Interviewer: The target is a YbjN domain-containing protein from uncultured Tateyamaria sp.

Target sequence: MKRVSAALVLAVVANTALADTSPIVRLDNPAAVAVALRQEGFRSQLTKDDRNRPVIETGIGGIYFSVKFYGCSDGRDCFGLLLSAWFDVENGVALDVLNRWNSDAYIGRAYSNAQCDPVIDHYIFLDRKREVSHFIEEIEFWGEALADFRDTVFEADETPNRVATCGGNDVL

Starting minibinder: DPIEDISKKELKGLIEDIQESIDEIKEALEKAEGEGEEAKEKTLEAIAAQKKLNLALISDFSETAKKYGFEKEFEELEKQLQ

The two are predicted to dock like this:
Amino acid sequence: MKRVSAALVLAVVANTALADTSPIVRLDNPAAVAVALRQEGFRSQLTKDDRNRPVIETGIGGIYFSVKFYGCSDGRDCFGLLLSAWFDVENGVALDVLNRWNSDAYIGRAYSNAQCDPVIDHYIFLDRKREVSHFIEEIEFWGEALADFRDTVFEADETPNRVATCGGNDVL
Amino acid sequence: DPIEDISKKELKGLIEDIQESIDEIKEALEKAEGEGEEAKEKTLEAIAAQKKLNLALISDFSETAKKYGFEKEFEELEKQLQ
């Protein structure tokens, strides 16, 4: 259950050496998230996908990613969000590279999309409200995984030891 | 403009969310008046941060509010945050 008043009270009364004075944002409200990201210095463009679902286009460390919102009612009360990025590699990435990533990484699910480009995503269930600073910490952790994945897929593309495959394409 | 991809219903929902936040700020301030000075200082710092975010929401959607006829609602929200 959300505790906006409790969060403010916790900042006031208990073990305040670790208290967070960051503002609270409605993470289940894409417009609010877009503004919070901008206020934290991120590029933030609120738009809609082809199914009219809210999407924030943003980036970290020079890498573009999107924040896709799911289960919204009139643009709010969303159930969750998906951090997502894809990379344009010429021939895709071998599935065992992606499988190894998935077995080794703490966060960031990897797969090949219909265009044979590697995708990394991370889903966050939303409860309604979150300290902006805590959300930014999750974004920064995601950013580390995102950078590591970018390096992984482009290294595999530059020095392939086997024919890259995607979605059941033939292997030589 | 990235903010223009918000519907009238979505903006009305945002107005309601900002009002809820303002009401919670008022409640937190009232409760803080009964606290010791250190606890009150932390509450006031948290309130200031929240007001800043609420004003940024109002600023970033101000043109959209005029477009949809919610300029008076936005003026009232901003006044409460002063």
């Amino acid at each position: 259950m959300k505790r906006v008043s409790a969060a403010l009270v916790l900042a006031v009364v208990a073990n305040t050496a670790l208290a967070d004075t960051s503002p609270i944002v409605r993470l289940d409200n894409p417009a609010a998230v877009a503004v919070a990201l901008r206020q934290e210095g991120f590029r933030s463009q609120l738009t809609k996908d082809d199914r009219n679902r809210p999407v924030i286009e943003t980036g970290i460390g020079g890498i573009y990613f999107s924040v896709k919102f799911y289960g919204c009612s009139d643009g709010r009360d969303c159930f969750g969000l998906l951090l997502s990025a894809w990379f344009d590699v010429e021939n895709g990435v071998a599935l065992d590279v992606l499988n190894r990533w998935n077995s080794d990484a703490y966060i960031g699910r990897a797969y090949s999309n219909a265009q044979c480009d590697p995708v990394i995503d991370h889903y966050i269930f939303l409860d309604r409200k979150r300290e902006v600073s805590h959300f930014i910490e999750e974004i920064e952790f995601w950013g580390e995984a995102l950078a590591d994945f970018r390096d992984t897929v482009f290294e595999a593309d530059e020095t392939p030891n086997r024919v890259a495959t995607c979605g059941g394409n033939d292997v030589l | 403009d990235p903010i223009e991809d918000i519907s009238k219903k979505e903006l009305k929902g945002l107005i309601e969310d900002i009002q809820e936040s303002i009401d919670e700020i008022k409640e937190a301030l009232e409760k803080a008046e009964g606290e010791g000075e250190e606890a009150k200082e932390k509450t006031l710092e948290a309130i200031a941060a929240q007001k800043k975010l609420n004003l940024a929401l109002i600023s970033d959607f101000s043109e959209t509010a005029k477009k949809y006829g919610f300029e008076k609602e936005f003026e009232e929200l901003e006044k409460q945050l002063q």

Designer: The structures here are modeled, so every effect on binding is a prediction rather than a measurement.

Interviewer: What does I3D do to the starting binder?

Designer: It is predicted to improve binding greatly. Ile3, in the binder's N-terminal loop, has no stable contact. Asp3 forms a salt bridge with target Arg38 and rests against target Leu46, hydrogen bonding to its backbone. Binder Glu4 gains hydrogen bonds along the target strand from Leu46 to Lys48, while binder Pro2, Asp5 and Gly13 give up contacts. The new carboxylate probably anchors the loop beside that strand. This mutant becomes the current lead.

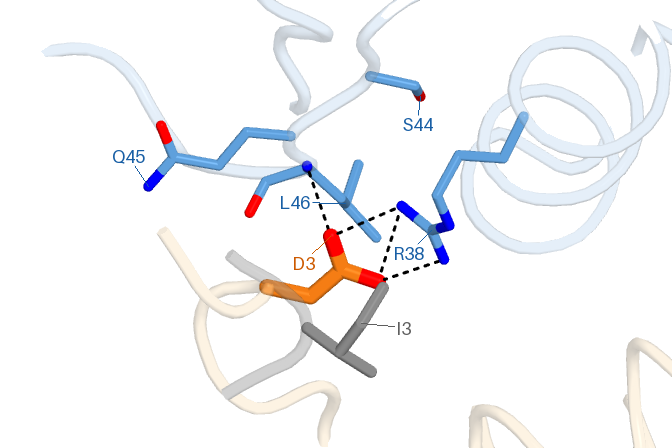
I3D near target Arg38 and Leu46, with the old side chain gray, the new one orange and target residues blue. Throughout, dashed lines are the polar contacts of just the one model drawn; a bond that most other predictions lack is treated as absent in the text.

Interviewer: What about E10M/E27P, in the first helix?

Designer: The pair is predicted to be very harmful. Binder Glu10 lies against target Asp74 and Gly75, which Met10 only grazes, and Pro27 loses a faint contact with target Met1. The binder shifts and its Asp3 anchor lets go. Proline may disrupt the helix, but the two effects cannot be separated.

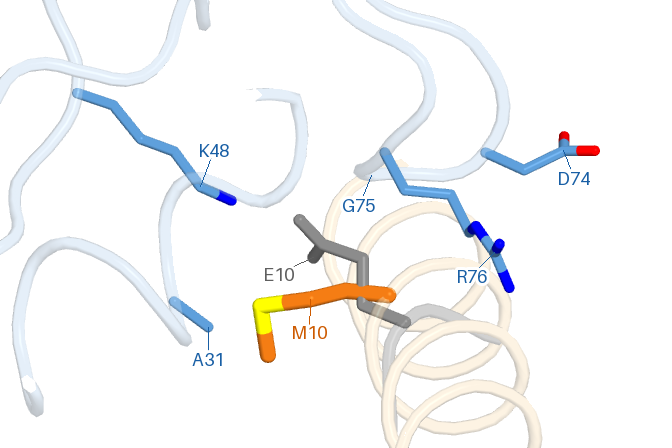
E10M with target Ala31, Asp74 and Gly75.

Interviewer: And Q50N, in the second helix?

Designer: It is predicted to impair binding severely. Binder Gln50 fits against target Pro23 and Ile24 and hydrogen bonds to the Ile24 backbone. Asn50 keeps that bond and the Pro23 contact but loses the packing against Ile24. The pose changes and binder Glu4 loses its strand bonds, suggesting that glutamine's extra reach matters.

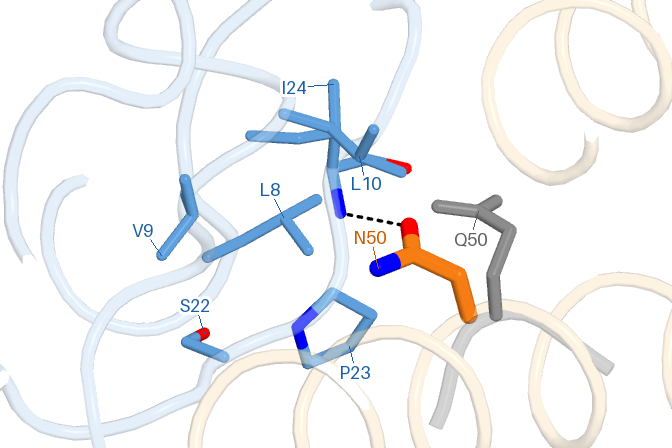
Q50N with target Ser22, Pro23 and Ile24.

Interviewer: How does P2H fare?

Designer: This loop substitution is predicted to be harmful. Pro2 brushes target Gln45, whereas His2 makes no lasting contact. The binder moves and its Asp3 contacts disappear. Proline's rigidity may help position the neighboring aspartate.

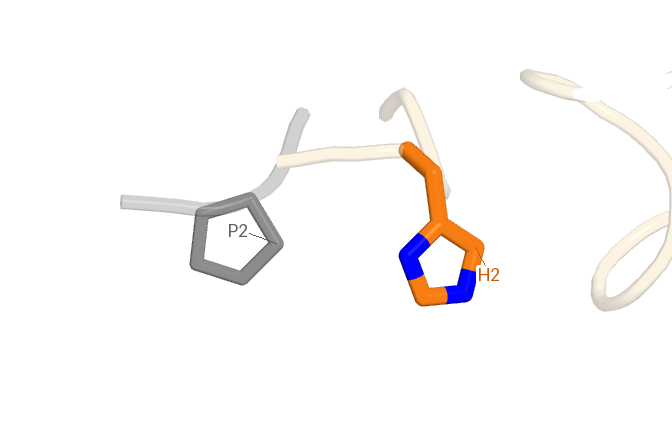
P2H, with the old binder superimposed on the new pose.

Interviewer: What happens with K9Y?

Designer: Tyrosine is predicted to impair binding. Lys9, in the first helix, forms a salt bridge with target Asp74. Tyr9 still touches that aspartate but cannot pair with its charge, which may explain the cost. The binder's loop also loses contacts with target Leu46.

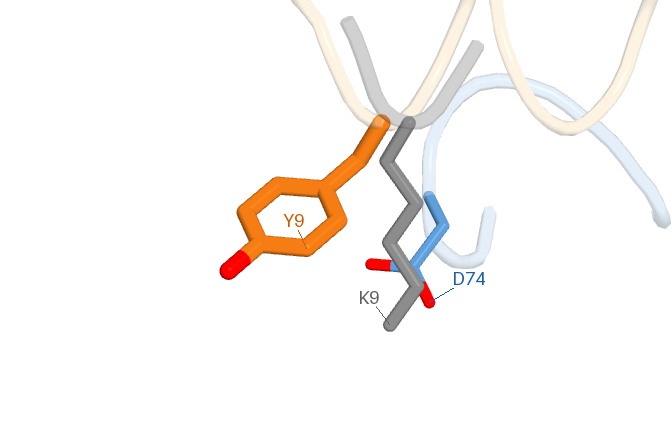
K9Y beside target Asp74.

Interviewer: And K31L/A56G, one in each helix?

Designer: Together they are predicted to be highly harmful. Binder position 31 trades target Leu10 for Ala6, and Gly56 only skims target Gln39, where Ala56 sits snugly. In the altered pose, binder Lys52 reaches Gln39, but binder Glu4 loses its strand bonds. Glycine may loosen the helix, though neither substitution is tested alone.

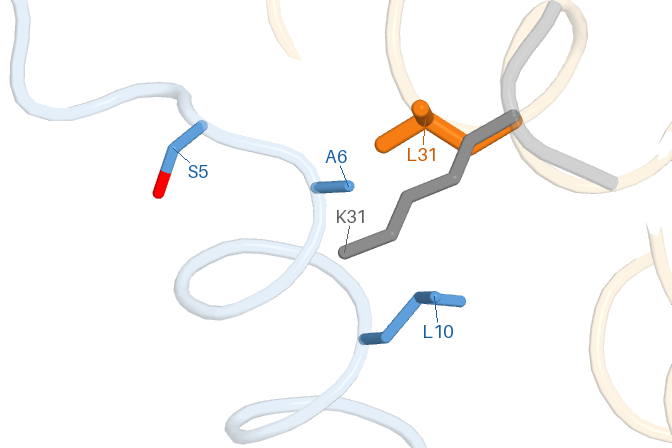
K31L with target Ser5, Ala6 and Leu10.

Interviewer: What does E4D/S7A do in the loop?

Designer: It is predicted to impair binding sharply. Asp4 keeps none of Glu4's contacts with target Leu46, Thr47 and Lys48, and Ala7 loses Ser7's light touch on target Asp74. The binder repositions, releasing its Asp3 anchor too. Aspartate may be too short at position 4, but S7A could contribute.

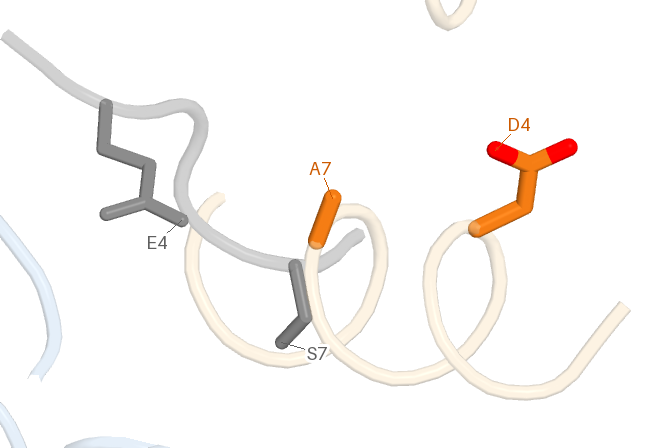
E4D/S7A, with the old binder overlaid on the new pose.

Interviewer: How about E27Y?

Designer: That mutant is predicted to be harmful. Glu27, in the first helix, only just reaches target Met1, and Tyr27 has no steady partner. So small a contact change does not explain the result.

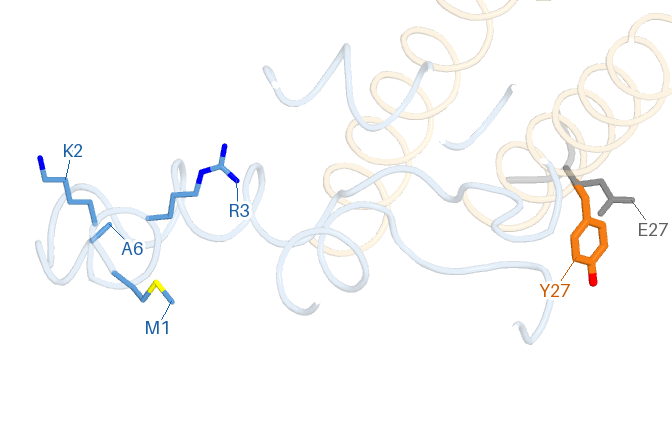
E27Y with target Met1, Lys2 and Arg3.

Interviewer: And E24V/Q50A?

Designer: These are predicted to impair binding greatly. In the current lead, Glu24 forms a salt bridge with target Lys129, and Gln50 hydrogen bonds to target Ile24. Neither new side chain can make such bonds, but the mutant cannot be placed reliably, so its contacts and each substitution's share are unknown.

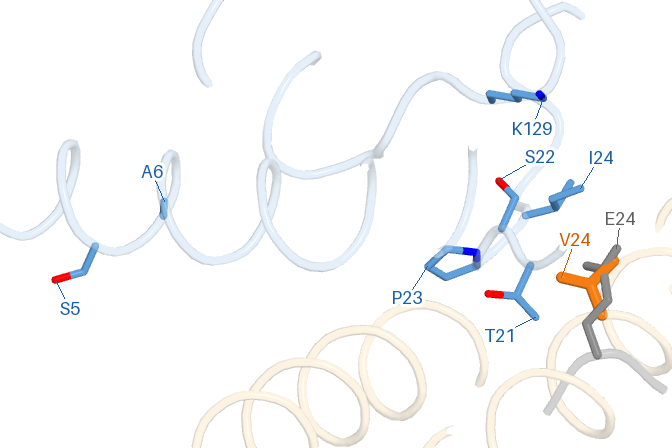
E24V with target Thr21, Ile24 and Lys129.

Interviewer: What comes of A56V?

Designer: Valine is predicted to be very harmful. It keeps alanine's contact with target Gln39 and adds target Val35, yet binder Asp3 loses its hold on target Arg38 and Leu46. A beta-branched side chain may crowd this spot or suit the second helix poorly.

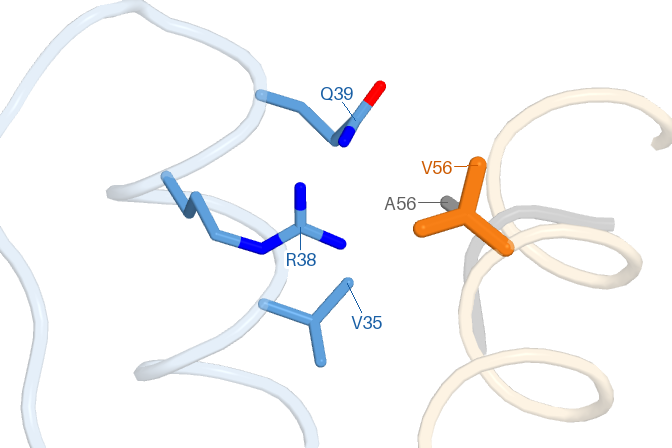
A56V with target Val35, Arg38 and Gln39.

Interviewer: What about D1R, at the binder's N-terminus?

Designer: The charge reversal is predicted to impair binding. Asp1 lightly touches target Gln45, while Arg1 has no stable contact, and the binder's Asp3 anchor is lost. Added positive charge may be unwelcome in a loop that docks near target Arg38 and Lys48.

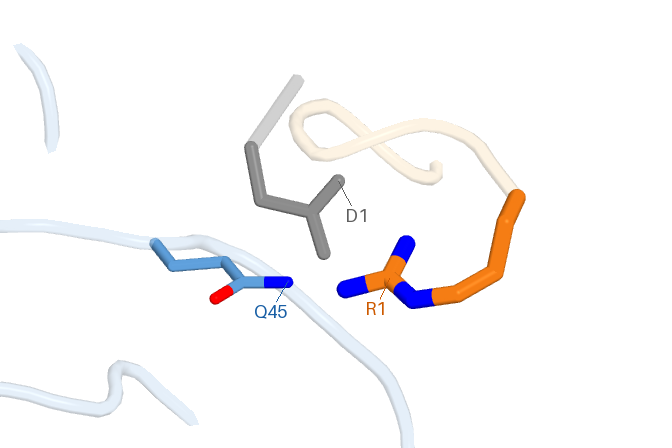
D1R and target Gln45, with the old binder superimposed on the new pose.

Interviewer: How does E24R/A49F compare with the current lead?

Designer: It is predicted to be severely harmful. Binder Glu24 pairs with target Lys129 and binder Ala49 rests on target Pro23, but the mutant has no trustworthy pose to compare. Arginine could repel the lysine, phenylalanine could crowd the proline, or both.

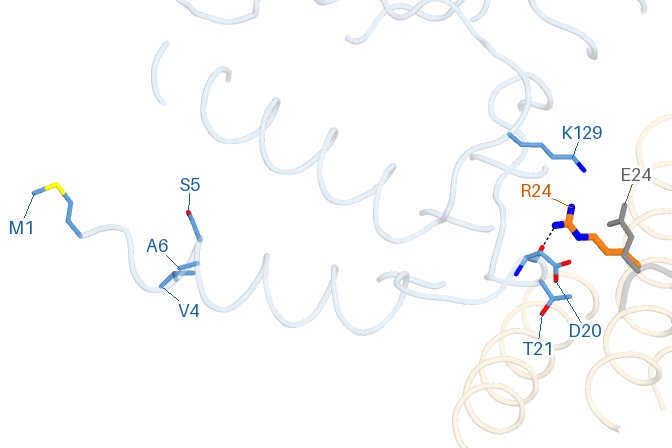
E24R with target Asp20, Thr21 and Lys129.

Interviewer: And L57F, in the second helix?

Designer: Phenylalanine is predicted to impair binding greatly. It meets target Ala32 and Val35 just as leucine does, but the binder's loop loses contacts with target Leu46. The local contacts do not explain this, though the ring may be too bulky.

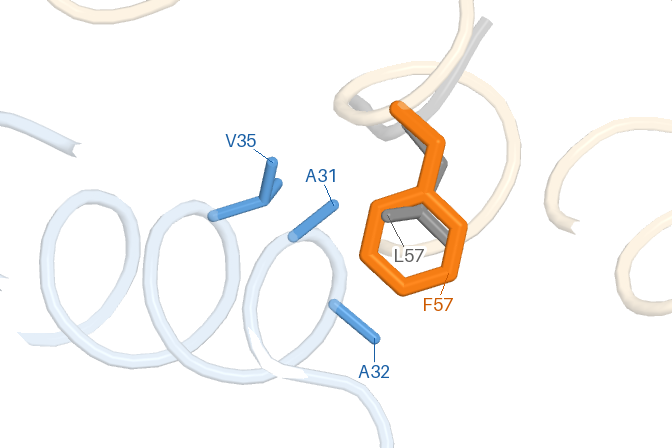
L57F with target Ala31, Ala32 and Val35.

Interviewer: What does F61Y do, a turn further along?

Designer: It is predicted to be harmful. Tyr61 keeps Phe61's contact with target Ala31, adds a hydrogen bond to its backbone and touches target Val35. However, the binder shifts and its Glu4 loses the strand bonds. Accommodating the hydroxyl may cost more than it gains.

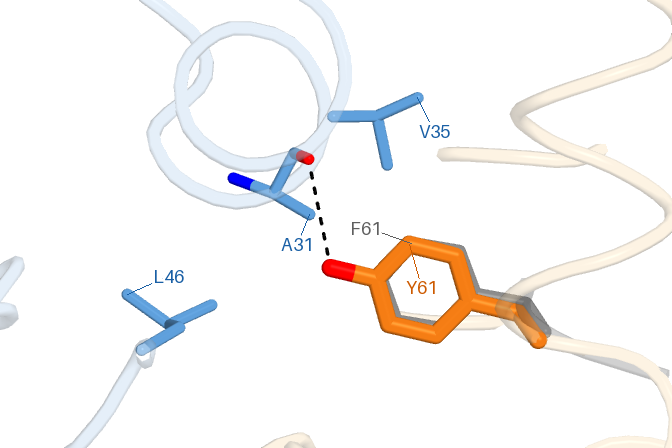
F61Y with target Ala31, Val35 and Leu46.

Interviewer: How about D3S/D60E?

Designer: The combination is predicted to impair binding. In the second helix, Glu60 preserves Asp60's contact with target Val35 and salt bridge with target Arg38. Ser3 keeps none of Asp3's contacts, and binder Glu4's strand bonds also go. That points toward D3S without isolating it.

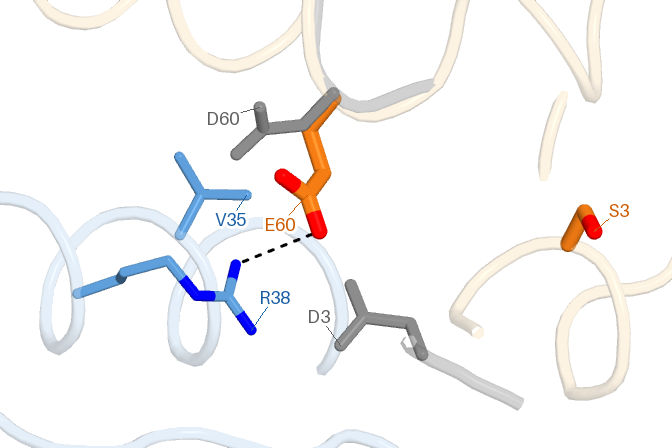
D3S/D60E with target Val35 and Arg38, the old binder overlaid on the new pose.

Interviewer: And A46K/L57I, both in the second helix?

Designer: This pair is predicted to be helpful. Binder Ala46 hardly reaches target Val13 and Thr21. Lys46 lies along target Thr21 and Ile24, hydrogen bonds to the target's Ser22 backbone and forms a salt bridge with its Glu131. Ile57 retains leucine's contacts with target Ala32 and Val35. Elsewhere, binder Glu20 gains a salt bridge with target Arg26, while binder Lys9 loses its own with target Asp74. Lysine's reach and charge plausibly supply the gain, but neither substitution is tested alone. This mutant becomes the current lead.

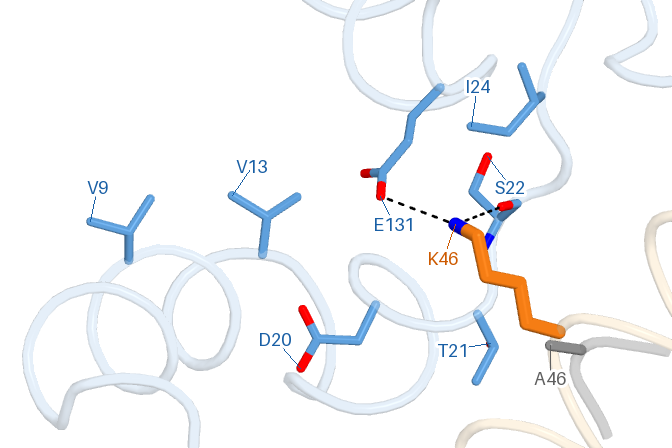
A46K with target Thr21, Ser22, Ile24 and Glu131.

Interviewer: Which design is best overall?

Designer: The one carrying I3D/A46K/L57I, which is predicted to bind far better than the start.

Final sequence: DPDEDISKKELKGLIEDIQESIDEIKEALEKAEGEGEEAKEKTLEKIAAQKKLNLAIISDFSETAKKYGFEKEFEELEKQLQ

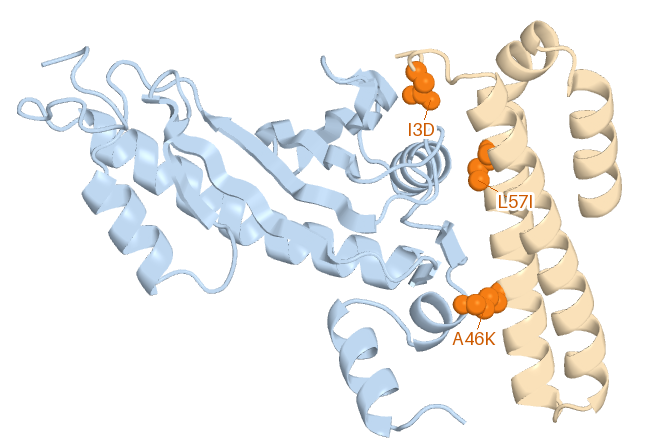
The final complex, with the target pale blue, the binder pale orange and the side chains of I3D/A46K/L57I as orange spheres.

Interviewer: So what does this target want from a binder?

Designer: The predictions favor an acidic N-terminal loop, with Asp3 pairing with target Arg38, Glu4 bonding along the target strand and proline preceding them. On the first helix, they favor carboxylates at positions 10, 17, 20 and 24, facing target Lys48, Arg76, Arg26 and Lys129, and lysine over tyrosine at position 9.

On the second helix, they favor long polar side chains at one end, with Lys46 reaching target Glu131 and Gln50 reaching target Ile24. The binder's hydrophobic face follows, with alanines at 49 and 56, aliphatic residues at 53 and 57, and phenylalanine at 61, beside an acid at 60 for target Arg38.

They argue against shortening binder Gln50, adding bulk at 56 or 57, adding a hydroxyl at 61, or placing arginine at 1. Many mutants predicted to bind less well lose the loop's contacts even when the substitution lies far away, so weigh any new local contact against what happens to that loop.